# Editing a nanobody against a cyanobacterial ferredoxin

A glycine sits just past a short acidic helix on this cyanobacterial 2Fe-2S ferredoxin, a small electron carrier. With no side chain, it leaves its backbone open to a partner, here a nanobody.

Target sequence: MTTSYKVEIKHRGNTYTIDVPEDQTILDVAHANNIDLPTSCGAGVCTTCAALITEGSVSREEGIGLSPELQDEGYALLCVAYPRSDVKLESDKEEMVYDRQFGKSA

Starting nanobody: EVQLVESGGGVVQPGGSLRLSCAASGFAVRDHTMYWYRQAAGIERELIAAIDSSGGPSYVDSVKGRFTISRDNSENTMYLQMNSLRAEDTGLYYCARLGVERDPDYYTYRMIWGQGTLVTVSS

The two are predicted to dock like this:
Amino acid sequence: MTTSYKVEIKHRGNTYTIDVPEDQTILDVAHANNIDLPTSCGAGVCTTCAALITEGSVSREEGIGLSPELQDEGYALLCVAYPRSDVKLESDKEEMVYDRQFGKSA
Amino acid sequence: EVQLVESGGGVVQPGGSLRLSCAASGFAVRDHTMYWYRQAAGIERELIAAIDSSGGPSYVDSVKGRFTISRDNSENTMYLQMNSLRAEDTGLYYCARLGVERDPDYYTYRMIWGQGTLVTVSS
Repeated sequence: MTTSYKVEIKHRGNTYTIDVPEDQTILDVAHANNIDLPTSCGAGVCTTCAALITEGSVSREEGIGLSPELQDEGYALLCVAYPRSDVKLESDKEEMVYDRQFGKSA
Repeated sequence: EVQLVESGGGVVQPGGSLRLSCAASGFAVRDHTMYWYRQAAGIERELIAAIDSSGGPSYVDSVKGRFTISRDNSENTMYLQMNSLRAEDTGLYYCARLGVERDPDYYTYRMIWGQGTLVTVSS
């Protein structure tokens, strides 16, 4: 049995609510519902699908994606994020994370 | 316990200025990205500005050039300086920081909101 959760997505002035099974990524299901979320690699190695999780629980792959600091601030890569509760998120956060992920070496 | 308390809202004429404050407790403002949101009547809250842990600001286009986010680490307070106010800036202004709980298999997020401070721009 696969549990599904409601995921609310604020994307470019619109709010969408979709049902996402716990074994599928938020990005894949959003695209299946014709929500044009940003994507590039699809594998958690770039920041194009970055979003801010404002409510709820998500699981993510160990060692891939955003730094622990960015994860602690609510940023997630939707291409590798699985819901574990109902979730609210705001898309289009690449500008918020890119320099901190790739450009802030001491 | 993490708490945020906004202040500085009020009634102002178009073209006027206000400075909002967000006093934080339970964490150091210098260590986290913090946010300002606003909520006009009948509309969901919208993000308008953020300041990251290094002090880097970002803004949505509708406030860029008019609003300035800043912080005072010694007072543990974040600010929003609002200039050239317009009627469409009327709303309830919230500061926010994200709360995170880590479980072995997932992270749980909850936005921690202040109570809000009302800004009314009217002639």

All structures and binding outcomes here are computed rather than measured. Each design is compared with the parent, the best design so far. Edited residues are the binder's, and the residues they touch are the target's. Numbering is sequential, not an antibody scheme.

## Valine 100 to histidine

Q: Val100 in CDR3 rests against target Asp72. What does histidine do there?

A: Predicted binding is unchanged, so the parent stays. His100 adds hydrogen bonds to Asp72, which may only repay the cost of displacing water.

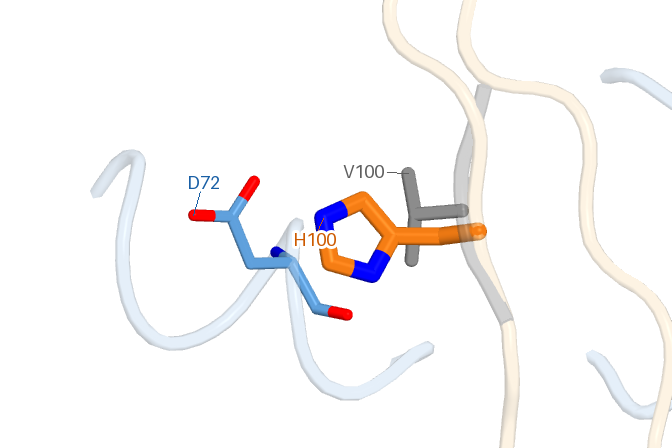
Valine 100 to histidine is shown with the old side chain gray, the new one orange and target Asp72 blue. Throughout, dashed lines are the polar contacts of just the one model drawn; the text follows the consensus of the predictions, so the two can differ.

## Glycine 99 to aspartate

Q: Gly99 in CDR3 has no stable target contact. Does adding a side chain matter?

A: Predicted binding is improved, and this becomes the parent. Asp99 has no stable partner either, so the contacts do not explain the gain.

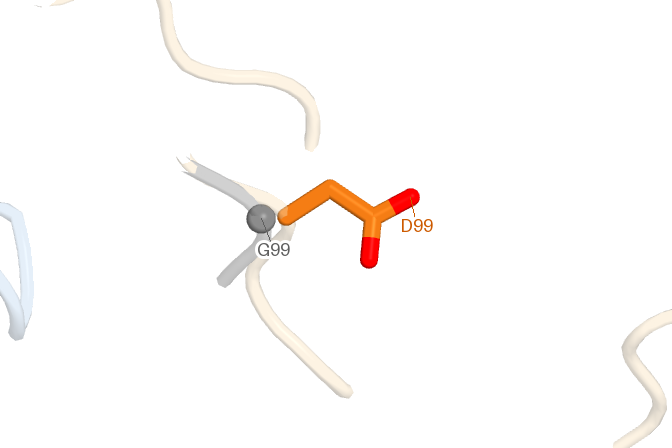
Glycine 99 to aspartate appears with no target residue near enough to draw.

## Histidine 32 to tyrosine, aspartate 52 to serine

Q: His32 in CDR1 makes no lasting contact. Asp52 in CDR2 pairs with Arg100 but lies near the like-charged Glu73. How do tyrosine and serine fare?

A: The pair is predicted to be beneficial and is kept. Ser52 hydrogen-bonds to Glu73, and binder Ser54 to Glu69, while Tyr32 stays unengaged. Relieved repulsion is a plausible reason, though neither edit is tested alone.

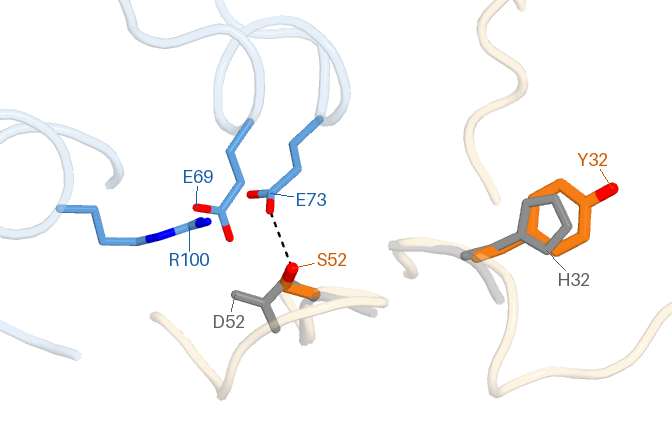
Aspartate 52 to serine and histidine 32 to tyrosine appear with target Glu69, Glu73 and Arg100.

## Arginine 110 to glycine, methionine 111 to aspartate

Q: In CDR3, Arg110 grazes Thr54 and Glu55, while Met111 lies against Thr54, their backbones hydrogen-bonded. What follows from editing both?

A: Predicted binding is greatly reduced, and the parent stays. No reliable pose emerges. Glycine's flexibility or a negative charge near Glu55 may disrupt the backbone pairing.

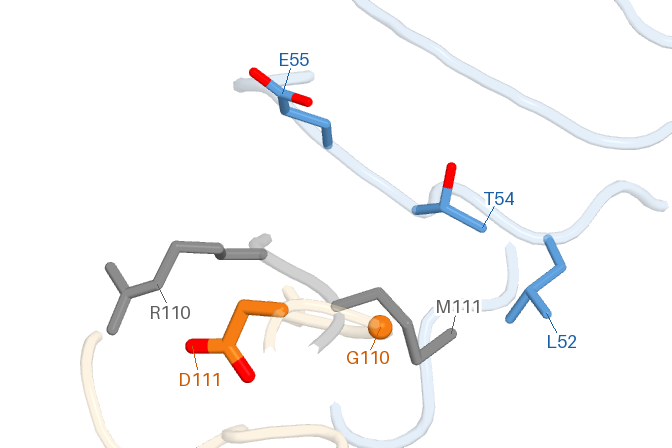
Arginine 110 to glycine and methionine 111 to aspartate are overlaid on the parent's pose beside target Leu52, Thr54 and Glu55.

## Proline 104 to tyrosine

Q: Pro104 in CDR3 only brushes Arg60. What about an aromatic ring?

A: The edit is predicted to be neutral and is dropped. Tyr104 touches Arg60 just as lightly, suggesting a peripheral position.

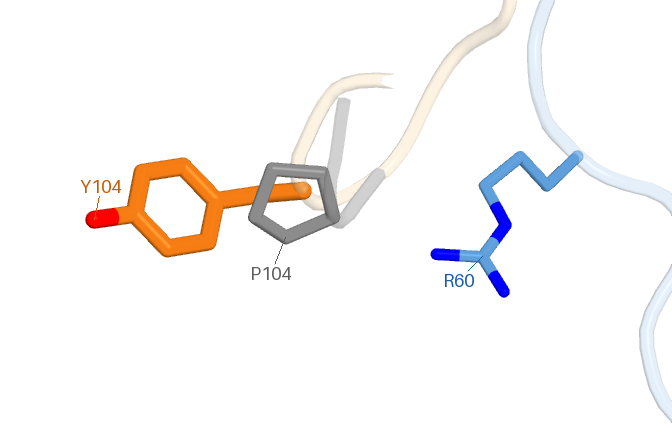
Proline 104 to tyrosine is shown near target Arg60.

## Tyrosine 109 to arginine

Q: Tyr109 in CDR3 nestles against Ile53, Val58 and Gly74, hydrogen-bonding to the backbones of Gly56 and Gln71. How does arginine compare?

A: It is predicted to be strongly deleterious and is discarded. Arg109 keeps most contacts and adds a bond to Tyr75's backbone, but loses Val58. This spot probably suits a flat ring better than a flexible, charged chain.

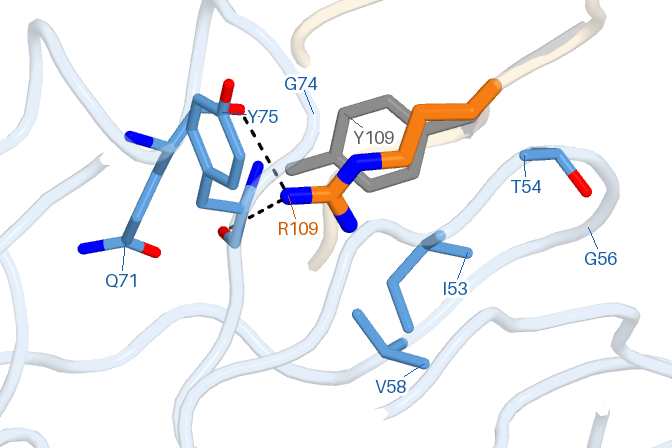
Tyrosine 109 to arginine appears among target Ile53, Val58, Gln71, Gly74 and Tyr75.

## Glycine 55 to leucine, arginine 110 to glutamate

Q: Gly55 in CDR2 skims Glu69, and Arg110 skims Thr54 and Glu55. What do added bulk and reversed charge bring?

A: Predicted binding is unchanged, and neither edit is kept. Leu55 meets Glu69, Leu70, Glu73 and Arg100, but binder Ser54 loses its bond to Glu69, perhaps an even trade. Glu110 hardly reaches Thr54.

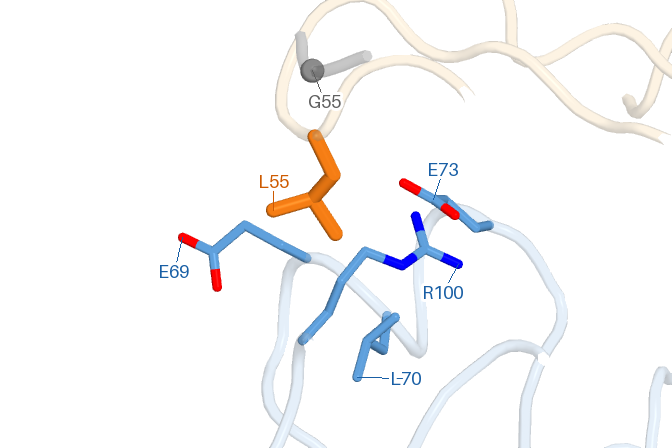
Glycine 55 to leucine is shown with target Glu69, Leu70, Glu73 and Arg100.

## Leucine 98 to phenylalanine

Q: Leu98 in CDR3 leans on Glu73. How does a larger hydrophobic residue fare?

A: Predicted binding is reduced, so leucine stays. Phe98 touches both Glu73 and Gly74. The contacts show no clear cause, though the rigid ring may fit awkwardly.

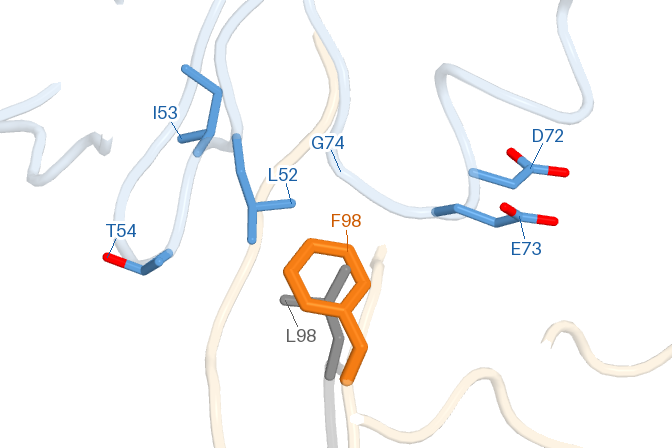
Leucine 98 to phenylalanine appears beside target Leu52, Glu73 and Gly74.

## Arginine 102 to histidine, methionine 111 to isoleucine

Q: Arg102 in CDR3 forms a salt bridge with Asp72 near the like-charged Arg60, and Met111 pairs with Thr54. What happens when both change?

A: The combination is predicted to be neutral, leaving the parent in place. His102 hydrogen-bonds to Asp72, perhaps giving up attraction and repulsion together. Ile111 preserves both the packing and the backbone bond with Thr54.

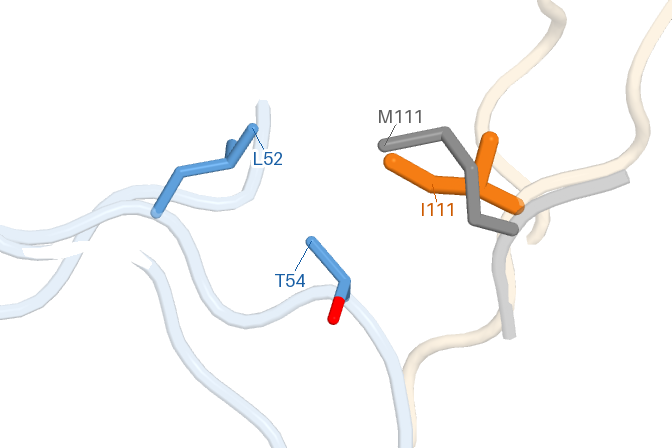
Methionine 111 to isoleucine is shown with target Leu52 and Thr54.

## Valine 29 to isoleucine

Q: Val29 in CDR1 has no persistent target contact. Does one more carbon register?

A: Predicted binding is unchanged, and valine stays. Ile29 likewise seems to lie outside the interface.

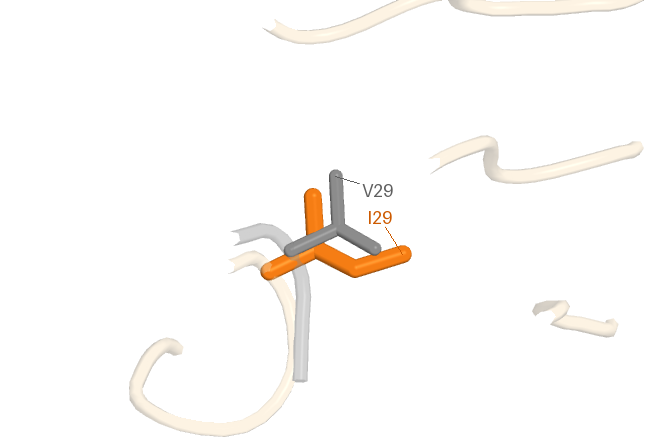
Valine 29 to isoleucine appears with no target residue in drawing range.

## Tyrosine 35 to leucine, proline 57 to isoleucine

Q: Tyr35 in CDR1 contacts Leu52 and hydrogen-bonds to Glu73's backbone, while Pro57 in CDR2 has no regular partner. What do two aliphatic replacements do?

A: Predicted binding is improved, giving a new parent. Leu35 only grazes Leu52, and Ile57 Arg100, but binder Ser58 gains a bond to Met96's backbone and binder Ser52 settles against Glu73. The pair may let CDR2 seat more closely.

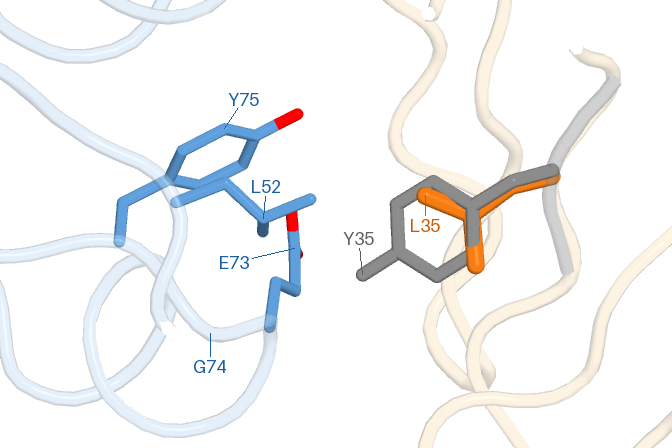
Tyrosine 35 to leucine is shown with target Leu52, Glu73, Gly74 and Tyr75.

## Serine 52 to tyrosine, tyrosine 107 to alanine

Q: Ser52 hydrogen-bonds to Glu73. Tyr107 in CDR3 lies across Arg60, Gln71 and Asp72, bonding to Asp72 and Val58's backbone. What if one gains a ring and the other loses it?

A: The exchange is predicted to be deleterious and is dropped. Tyr52 reaches Tyr75 and Arg100 but loses its Glu73 hydrogen bond, and Ala107 retains only the backbone bond. Either loss could be responsible.

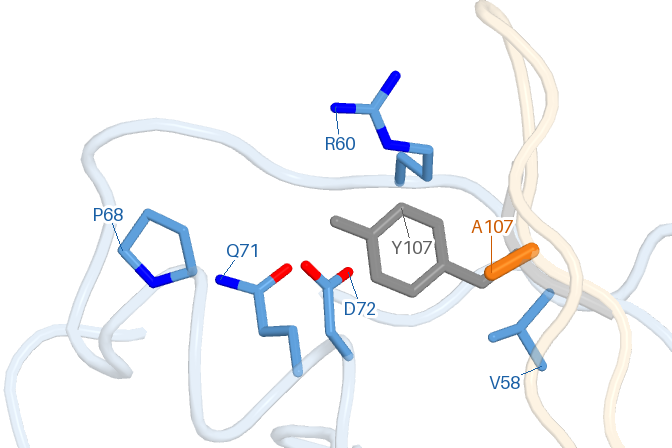
Tyrosine 107 to alanine appears with target Val58, Arg60, Gln71 and Asp72.

## Serine 58 to phenylalanine, tyrosine 109 to asparagine

Q: Ser58 bonds to Met96's backbone, while Tyr109 covers Ile53 and Gly74 and bonds to Gln71. How do phenylalanine and asparagine compare?

A: Predicted binding is reduced, and the parent stands. Phe58 touches Lys93 and Met96 without the hydrogen bond. Asn109 bonds to Ile53's backbone but seems too short for Gly74 and Gln71. Both edits may contribute.

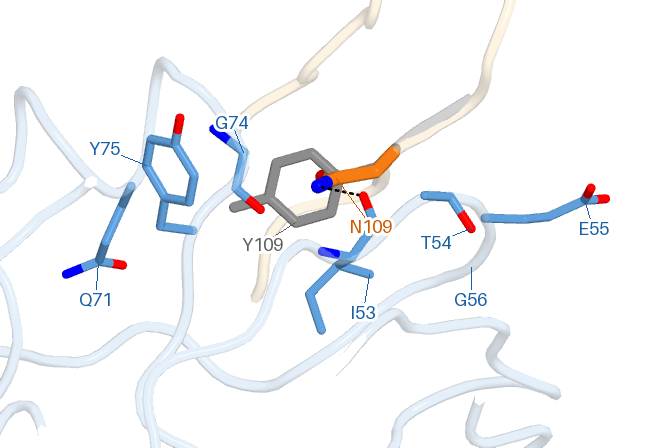
Tyrosine 109 to asparagine is shown among target Ile53, Gly56, Gln71 and Gly74.

## Threonine 108 to histidine, tyrosine 109 to leucine

Q: Thr108 hydrogen-bonds to Ser57, and Tyr109 spans Ile53, Gly74 and Gln71. What comes of editing these neighbours?

A: Predicted binding is sharply reduced, so both edits are dropped. His108 keeps the Ser57 bond, while Leu109 keeps the packing but loses Gln71. Hydrophobicity alone appears insufficient, though histidine may share the blame.

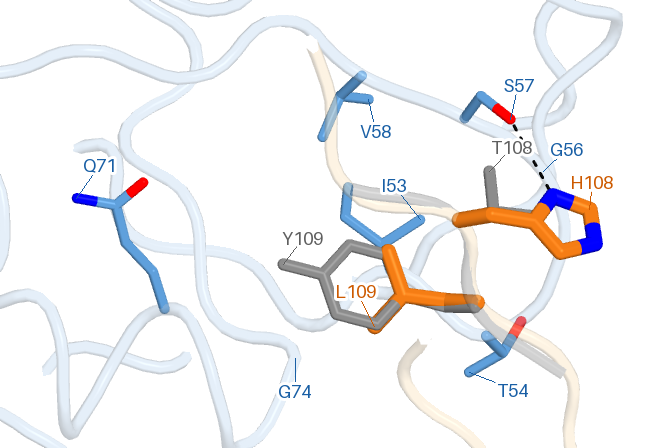
Threonine 108 to histidine and tyrosine 109 to leucine appear with target Ile53, Ser57, Gln71 and Gly74.

## Alanine 50 to tryptophan, aspartate 103 to glutamine

Q: Ala50 in CDR2 lightly touches Tyr75 and Met96, and Asp103 in CDR3 brushes Arg60. What do larger residues do?

A: Together they are predicted to be deleterious and are not kept. Trp50 bonds to Tyr75 and takes over Lys93 and Met96 from binder Leu47, suggesting that it crowds out the framework. Gln103 still just brushes Arg60.

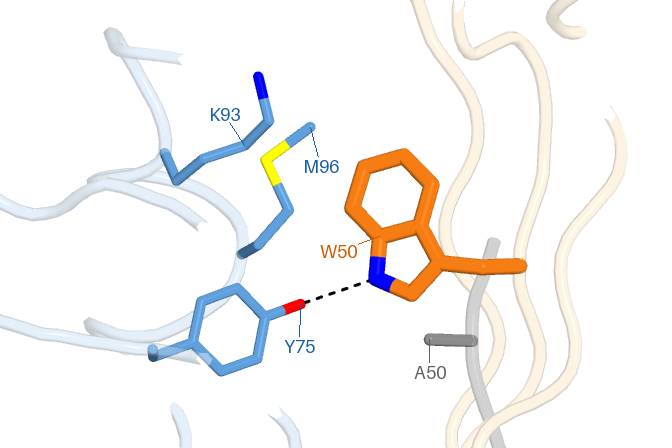
Alanine 50 to tryptophan is shown with target Tyr75, Lys93 and Met96.

## Tyrosine 109 to lysine

Q: Tyr109 rests on Ile53 and Gly74 and bonds to Gln71's backbone. How does lysine fare?

A: The edit is predicted to be strongly deleterious, and tyrosine stays. Lys109 keeps the packing but loses the Gln71 bond, and binder Leu98 leaves Glu73. Since arginine keeps that bond and also fares poorly, the ring itself probably matters.

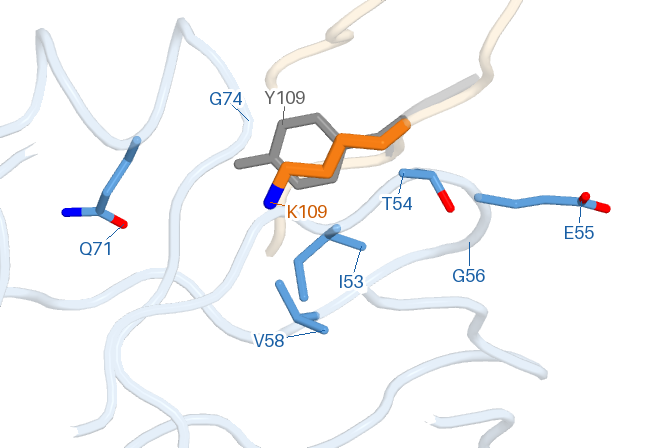
Tyrosine 109 to lysine appears among target Ile53, Gly56, Gln71 and Gly74.

## What this target wants

The best design carries five edits: glycine 99 to aspartate, histidine 32 to tyrosine, aspartate 52 to serine, tyrosine 35 to leucine and proline 57 to isoleucine. Its predicted binding is greatly improved over the start, and its interface is confidently modelled.

Final nanobody: EVQLVESGGGVVQPGGSLRLSCAASGFAVRDYTMLWYRQAAGIERELIAAISSSGGISYVDSVKGRFTISRDNSENTMYLQMNSLRAEDTGLYYCARLDVERDPDYYTYRMIWGQGTLVTVSS

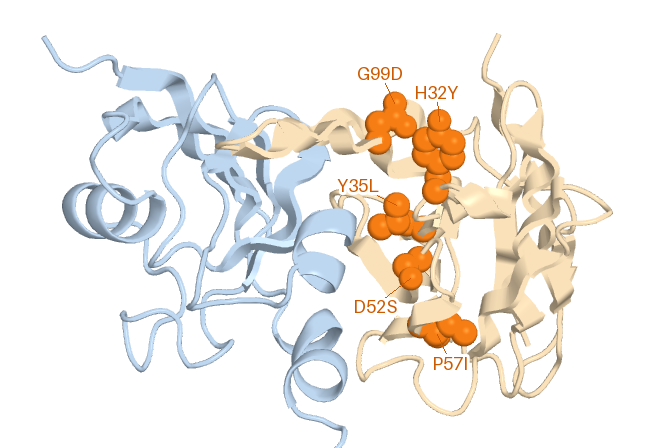
The final complex shows the target pale blue, the binder pale orange and the edited side chains as orange spheres.

The predictions favor a CDR3 whose backbone pairs with target Thr54, Gly56, Val58 and Arg60. Its clearest anchor is binder Tyr109, with its ring on Ile53 and Gly74 and a bond to Gln71: every design replacing it has reduced predicted binding. Paired edits suggest, less firmly, keeping binder Tyr107 and a hydrophobic residue such as methionine or isoleucine at 111.

In CDR2, the predictions lean toward small polar residues, with Ser52, Ser54 and Ser58 bonding to target Glu73, Glu69 and Met96. The binder's framework extends the interface, placing Tyr37 on Glu90 and Leu47 on Lys93 and Met96.

They disfavor phenylalanine at binder position 98 and, on paired evidence, aspartate at 52, bulky rings at 50, 52 and 58, and glycine at 110 combined with aspartate at 111. Extra contacts alone do not reliably improve predicted binding.